The binder covers a largely helical surface of a bacterial transcriptional regulator, where leucine, valine and alanine side chains lie among polar and charged residues. The binder is an 83-residue minibinder built on two helices. All structures and binding effects described here are predicted by computation, and none is an experimental measurement.

Target sequence: MTSDTLRVIGEELFGPWGWQTKLAKALRVDGSTVRRWISGATAIPGPAEVALELLLLSHQTHANSQSQSTKTLRRKKVHLN

Starting binder: SKASSAAAETIAELRKDLKNAKNLLKFVKDKAKALLALLGKDDKKLMKKADKLEKRVEKAAKETEKELRKALKAAAKAKKKSS

Predicted structure:
């Protein structure tokens, strides 16, 4: 995984503002560790790559759940009609 | 001396790396279990994706444990030589 890919994923998960700090908190690592991954000072470890993929999957699953909740509310509204 | 100071910095960095690796391993295992529980048996596509991730997590966990053992051995050797 490259630093560019890490930045794309981090901004997707947490937005463009403060995502490095938010990601560090989510992974329970120091903010300096995430900054080192971004700068290329240290390689991104395999477990961190898997953690990022799991965060992305969880993010997509949450978005799908919100869509389903909206669909359920829509069905209730129709019945009340 | 300079060599003693460099060894102390190396040991400190290795301890930080070990703490981070342990946290990442726990996060990955806990998150994979939570996703499998959330997916349930209702979505076969998501079940297959979660199974692939679990296998990758297990592989990554074994590789990280091997690196932790190497780092601990290196730190122990550096300490013995420094003392």
């Amino acid at each position: 995984m490259t630093s560019d890919t890490l930045r794309v994923i981090g901004e997707e998960l947490f937005g463009p503002w403060g995502w490095q700090t938010k990601l560090a908190k989510a992974l329970r690592v120091d903010g300096s560790t995430v900054r080192r991954w971004i700068s290329g000072a240290t390689a991104i470890p395999g477990p961190a790559e898997v953690a990022l993929e799991l965060l992305l999957l969880s993010h997509q699953t949450h978005a799908n759940s919100q869509s389903q909740s909206t669909k359920t509310l829509r069905r209730k509204k129709v019945h009340l009609n | 001396s300079k060599a003693s100071s460099a060894a102390a910095e190396t040991i400190a960095e290795l301890r930080k790396d070990l703490k981070n690796a342990k946290n990442l391993l726990k996060f990955v295992k806990d998150k994979a279990k939570a996703l499998l529980a959330l997916l349930g048996k209702d979505d076969k596509k998501l079940m297959k994706k979660a199974d692939k991730l679990e296998k990758r997590v297990e592989k990554a966990a074994k590789e990280t444990e091997k690196e932790l053992r190497k780092a601990l051995k290196a730190a122990a050797k550096a300490k013995k030589k420094s003392s």

Every change is made in the binder, and each trial is compared with the parent sequence, the best design up to that point.

## Trial 1: Phe27Met

Phe27 lies in the first helix and has no contacts to assign, because the starting design cannot be placed reliably on the target. The change is computed to be favorable and is kept. Met27 rests against target Arg28, Ala51 and Leu55, where its flexible, nonpolar chain may fit more easily than a rigid ring.

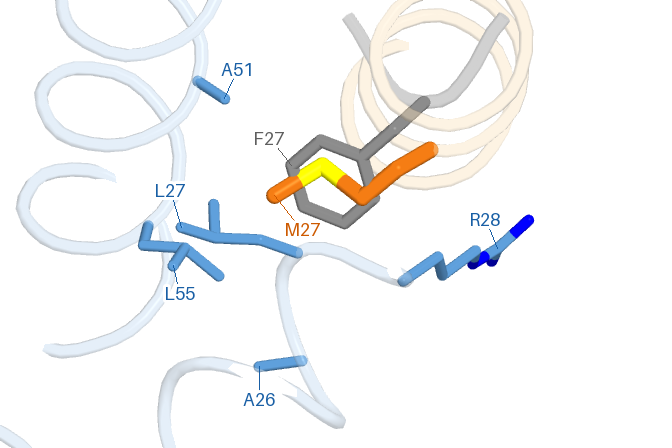
Phe27Met near target Leu27, Arg28, Ala51 and Leu55, with the old side chain gray, the new one orange and target residues blue. In every panel, a dashed line is a polar contact in that particular model; some don't hold up in repeat predictions, and the text doesn't count them.

## Trial 2: Ala32Trp

Ala32, in the first helix, only grazes target Leu54. The modelled interaction is essentially unchanged, and alanine stays. Tryptophan also just brushes Leu54, so its bulk apparently finds little surface to cover.

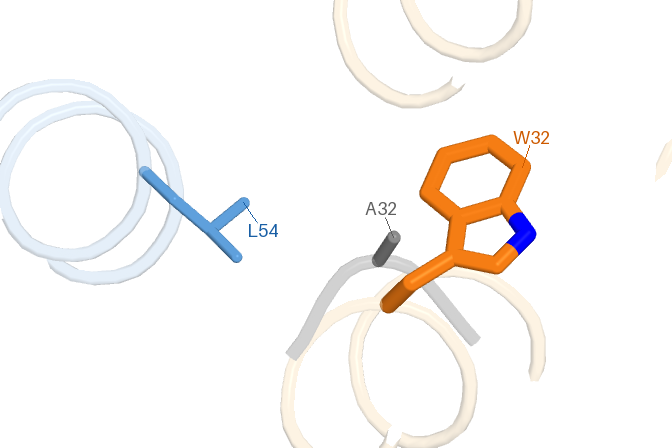
Ala32Trp beside target Leu54.

## Trial 3: Asn20Gly + Leu35Phe + Lys70Ala

In the first helix, Asn20 touches target Val29, and Leu35 lies against target Leu57, Ser58 and Thr61. Lys70, in the second, has no consistent partner. The modelled interaction gets stronger, and all three changes are carried forward.

Gly20 scarcely reaches Val29, Phe35 covers Leu57 and Thr61, and Ala70 remains unengaged. Binder Glu13 and Lys16 now meet target Arg36 and Asp30, respectively, and binder Asp17 forms a salt bridge with Arg36. Binder Leu46 and Arg56 lose contact with target Leu57 and Val50. This suggests a shift toward the target's charged patch, for which no single change can be credited.

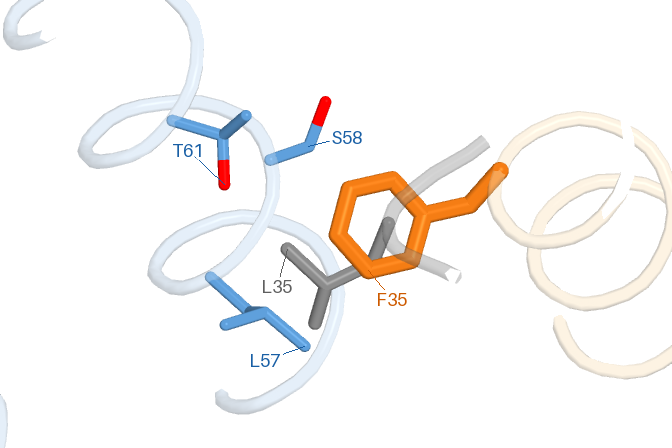
Leu35Phe with target Leu57, Ser58 and Thr61.

## Trial 4: Leu53Phe

Leu53 packs from the second helix onto target Val50 and Leu54. Phenylalanine is computed to be unfavorable and is not kept. The ring retains Val50 but trades Leu54 for target Glu53, probably a poorer partner for a nonpolar group.

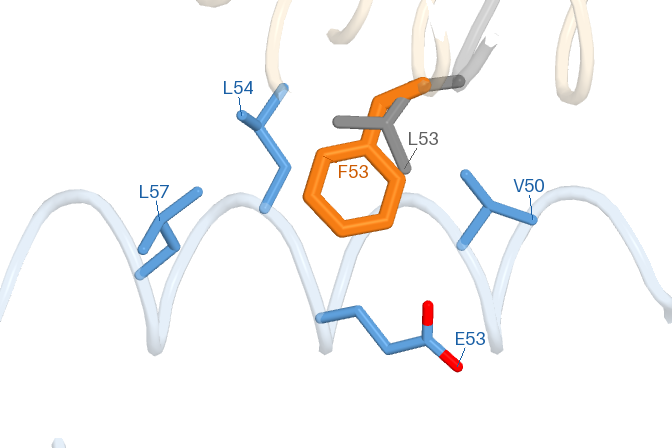
Leu53Phe among target Val50, Glu53, Leu54 and Leu57.

## Trial 5: Asn23Asp

Asn23, in the first helix, lies against target Arg28 and hydrogen-bonds to its backbone. The modelled interaction gets much weaker, so the change is dropped. No reliable binding mode remains. Asparagine's amide can donate a hydrogen bond to a backbone carbonyl and aspartate's carboxylate cannot, which may explain the loss.

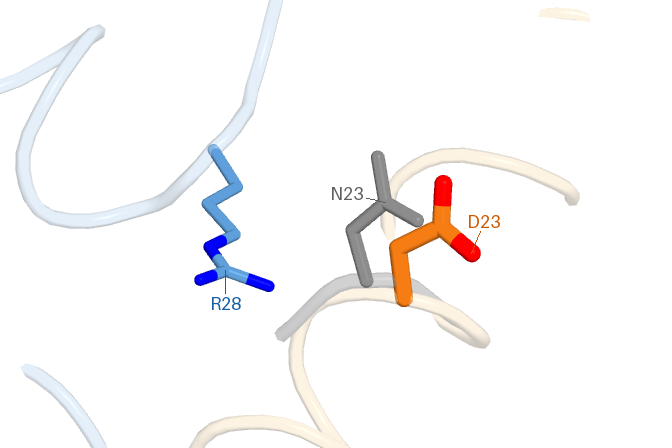
Asn23Asp next to target Arg28.

## Trial 6: Lys49Asn

Lys49 sits in the second helix without a persistent target contact. The change is computed to be strongly unfavorable and is discarded. The binder's placement becomes uncertain, which the contacts do not explain, although asparagine is a poorer helix former than lysine.

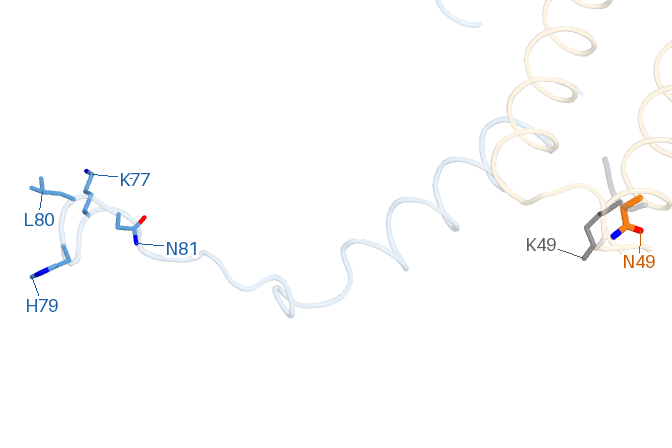
Lys49Asn with target Lys77, His79, Leu80 and Asn81.

## Trial 7: Ala60Ile

Ala60, in the second helix, nestles against target Gly46 and Pro47. With isoleucine the modelled interaction gets far weaker, and the parent sequence stands. The variant has no dependable pose, plausibly because the helix passes too close to the target here for a branched side chain.

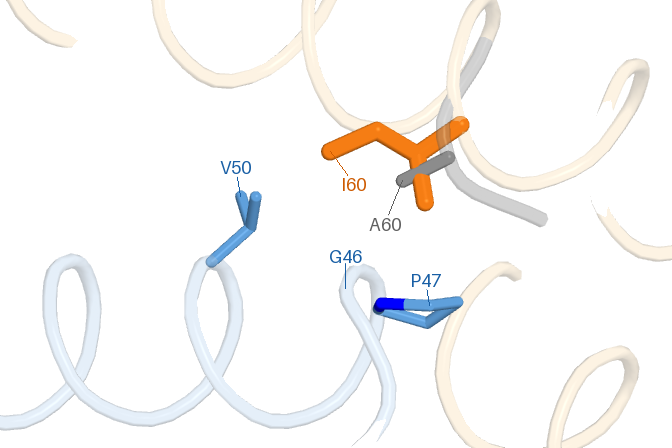
Ala60Ile facing target Gly46, Pro47 and Val50.

## Trial 8: Asn23Tyr + Met27Leu + Leu53Val

Asn23 bonds to the backbone of target Arg28, Met27 touches target Arg28 and Leu55, and Leu53 covers target Val50 and Leu54. The combination is computed to be highly unfavorable and is set aside. No convincing complex emerges. Losing the Asn23 amide could be enough, but the three effects cannot be separated.

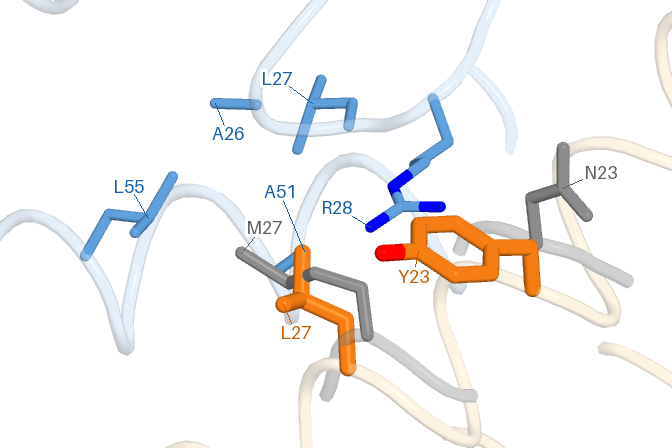
Asn23Tyr + Met27Leu near target Ala26, Leu27, Arg28, Ala51 and Leu55.

## Trial 9: Lys31Ile

Lys31 extends from the first helix across target Leu54 and Leu55. The modelled interaction gets much weaker, and lysine is retained. The variant cannot be positioned with confidence. Lysine can lay its hydrocarbon stem on the leucines while its charge stays in water, an arrangement that shorter, branched isoleucine presumably cannot match.

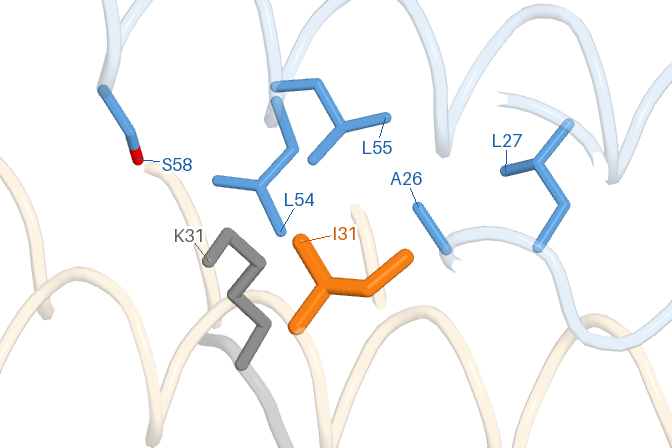
Lys31Ile with target Leu27, Leu54, Leu55 and Ser58.

## Trial 10: Glu13Gln

Glu13, in the first helix, rests on target Arg36. Glutamine is computed to be strongly unfavorable and is not adopted. The binder loses its defined position. Since the two side chains are similar in shape, the negative charge beside the arginine is probably what matters.

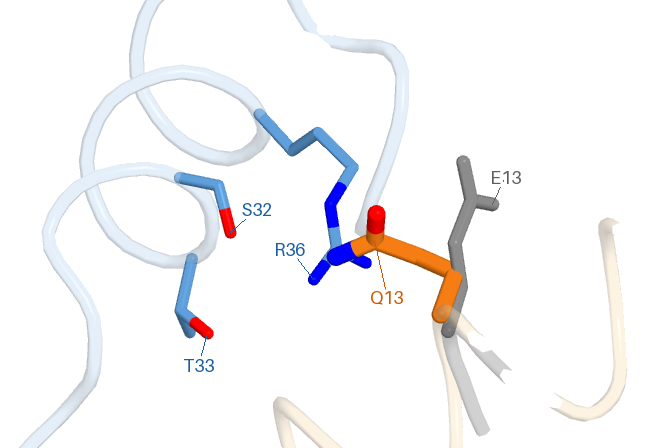
Glu13Gln, superimposed on the parent's pose, near target Ser32, Thr33 and Arg36.

## Trial 11: Asn23Gly

This change removes the side chain that touches target Arg28 and bonds to its backbone. The modelled interaction gets far weaker, and Asn23 stays. No trustworthy pose is found. Aspartate, tyrosine and glycine all lack the amide, supporting the inference that this group anchors the binder.

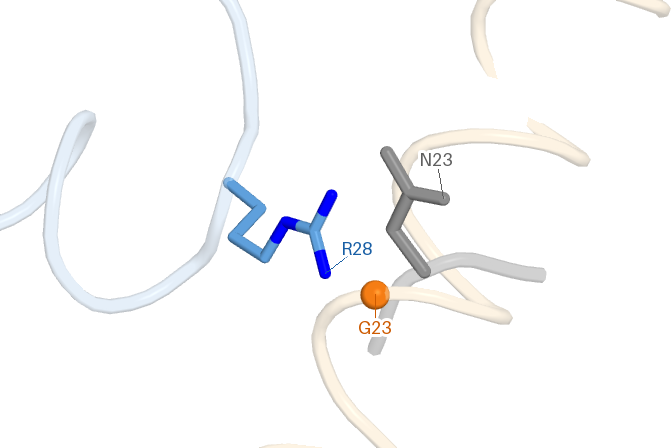
Asn23Gly beside target Arg28.

## Trial 12: Glu9Leu

Glu9 lies in a loop just before the first helix and makes no lasting target contact. The change is computed to be favorable and joins the parent sequence. Leu9 packs against target Thr42, and binder Glu13 gains a salt bridge with target Arg36, while binder Lys16 loses a hydrogen bond to target Ser32. The added nonpolar contact may steady this end of the interface.

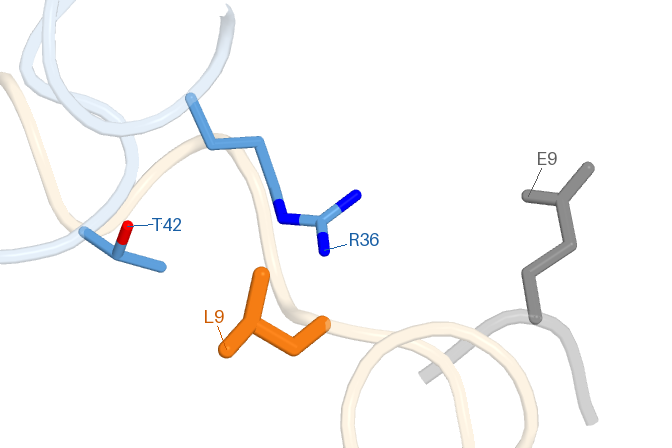
Glu9Leu, with the two binders superimposed, near target Arg36 and Thr42.

## Trial 13: Ala61Gly

Ala61, in the second helix, lightly touches target Pro47. The modelled interaction gets weaker, so alanine remains. Gly61 is just as marginal against Pro47, but binder Leu24 loses target Val29. Glycine may loosen the helix enough to disturb packing elsewhere.

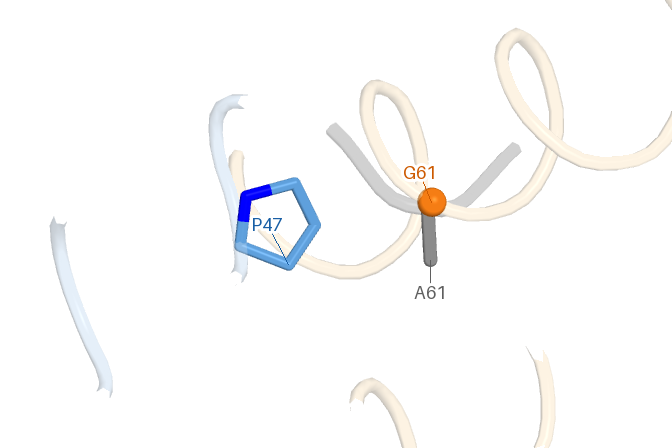
Ala61Gly beside target Pro47.

## Trial 14: Leu24Lys

Leu24 points from the first helix into a cluster of target Leu27, Val29, Pro47 and Ala48. Lysine is computed to be highly unfavorable and is rejected. The variant has no well-defined binding mode, likely because burying a charge among these nonpolar residues is costly.

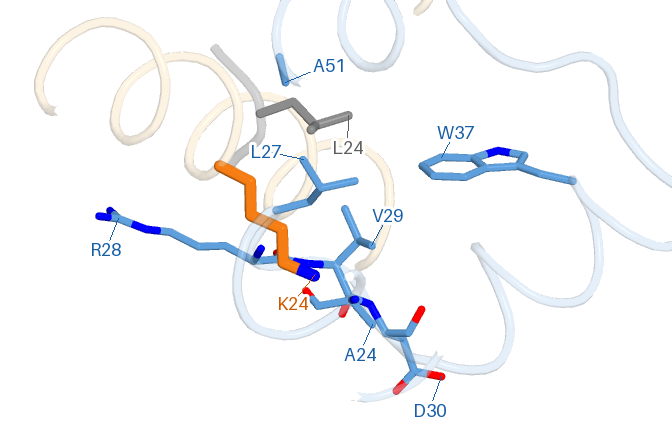
Leu24Lys, superimposed on the parent's pose, near target Leu27, Val29, Trp37 and Ala51.

## Trial 15: Leu24Ile

The same leucine, lying against target Leu27, Val29, Pro47 and Ala48, is replaced by its isomer. The modelled interaction gets stronger, and the change is kept. Ile24 gives up Leu27 and reaches target Trp37 while holding its other partners, and binder Val28 loses target Val50. Isoleucine preserves the nonpolar character, and its branching seems to suit the cluster better.

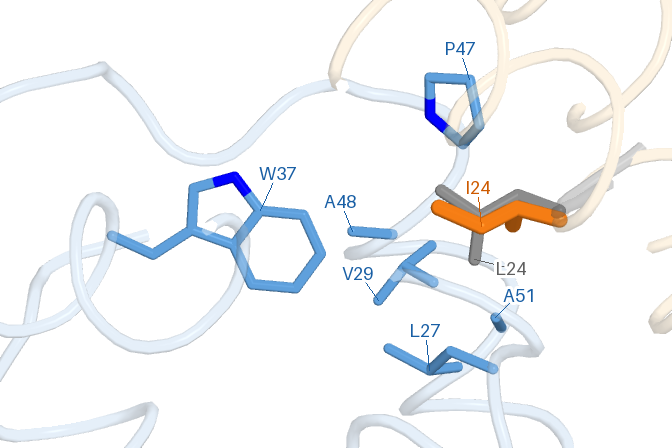
Leu24Ile among target Leu27, Val29, Trp37, Pro47 and Ala48.

## Trial 16: Ser4Leu + Phe35Leu + Leu46Ala

Ser4, in the N-terminal loop, has no regular partner. In the current parent sequence, Phe35 covers target Leu57, Ser58 and Thr61, and Leu46 reaches Leu57 from the second helix. Together the changes are computed to be strongly unfavorable, and none is kept. Leu4 stays unengaged, Leu35 misses Thr61, and Ala46 no longer reaches Leu57. Thinner packing around Leu57 is a plausible cause, though this trial isolates no change.

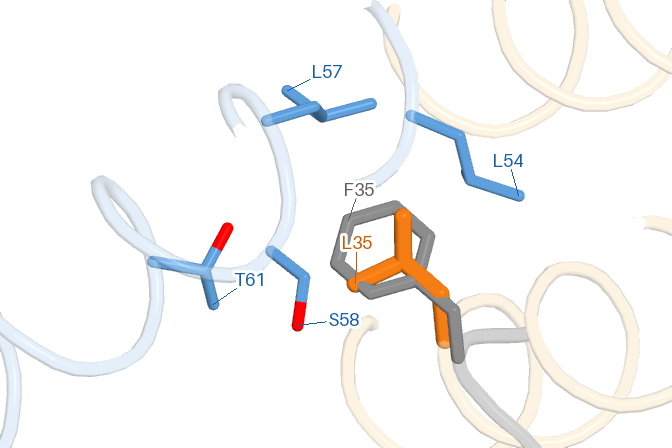
Phe35Leu with target Leu54, Leu57, Ser58 and Thr61.

## Trial 17: Asp30Glu

Binder Asp30, in the first helix, forms a salt bridge with target Arg28. The change is computed to be roughly neutral, and aspartate stays. Glu30 makes the same bridge, suggesting that the flexible arginine accommodates either length.

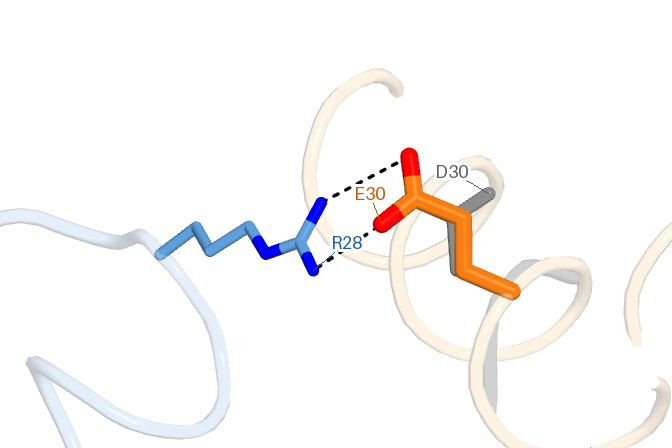
Asp30Glu facing target Arg28.

## Trial 18: Lys31Leu

Lys31 again starts out across target Leu54 and Leu55. The modelled interaction gets weaker, though less severely than with isoleucine, and the change is dropped. Leu31 touches both leucines, so the contacts alone do not explain the result. Lysine's length or charge may contribute something that both replacements lack.

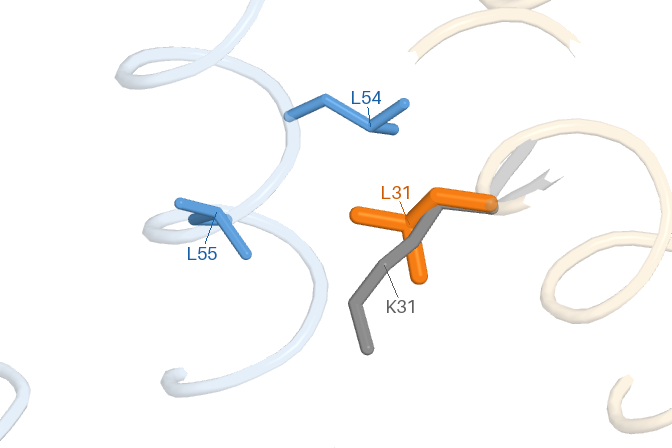
Lys31Leu against target Leu54 and Leu55.

## Trial 19: Ser4Leu

Ser4, with no regular target contact, is now changed alone. Leucine is computed to be unfavorable and is not retained. It finds no partner either, leaving the cause unclear. This change may account for part of the larger predicted loss in trial 16.

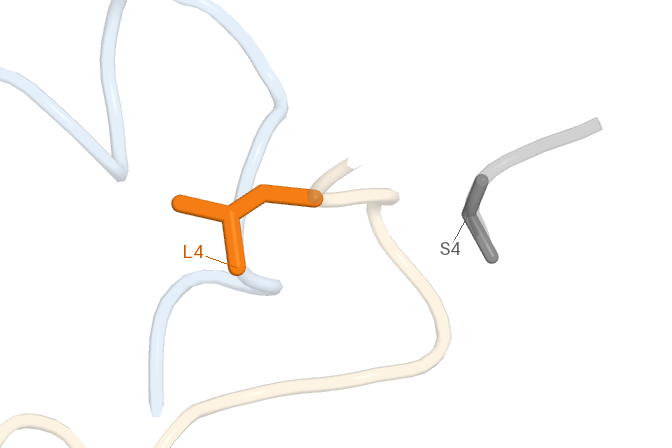
Ser4Leu with the two binders superimposed and no target residue close enough to draw.

## The resulting design

The best design is that of trial 15, carrying Glu9Leu + Asn20Gly + Leu24Ile + Phe27Met + Leu35Phe + Lys70Ala. Its modelled interaction is far stronger than that of the starting design, and its interface is predicted with confidence.

Final binder: SKASSAAALTIAELRKDLKGAKNILKMVKDKAKAFLALLGKDDKKLMKKADKLEKRVEKAAKETEKELRAALKAAAKAKKKSS

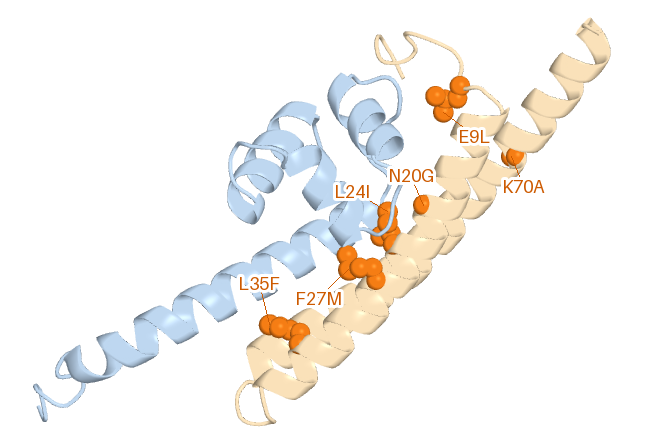
The final complex, with the target pale blue, the binder pale orange and side chains that differ from the start as orange spheres.

## What the predictions favor

The predictions favor a nonpolar center, with isoleucine at binder position 24 against target Val29, Trp37, Pro47 and Ala48, and methionine at 27 against target Leu27, Arg28, Ala51 and Leu55. Binder Lys31 and Leu53 are preferred over the replacements tried near target Leu54, and Ala60 suits the close approach to target Gly46 and Pro47. Binder Leu9 adds packing on target Thr42. Binder Phe35 and Leu46 cover target Leu57, although neither is tested alone.

Around this center, the models favor matched polar groups: asparagine at binder position 23 for the backbone of target Arg28, an acid of either length at 30 for its side chain, and glutamate at 13 for target Arg36. Binder Asp17 also pairs with Arg36, and binder Lys16 with target Asp30, but neither is varied.

The predictions argue against a charge at binder position 24, a bulky branch at 60, an aromatic ring at 53, and loss of the amide at 23 or the charge at 13. They also disfavor glycine at 61, leucine at 4 and asparagine at 49, where lysine touches target Leu57 in the final complex, so positions with little apparent contact should not be assumed free to vary.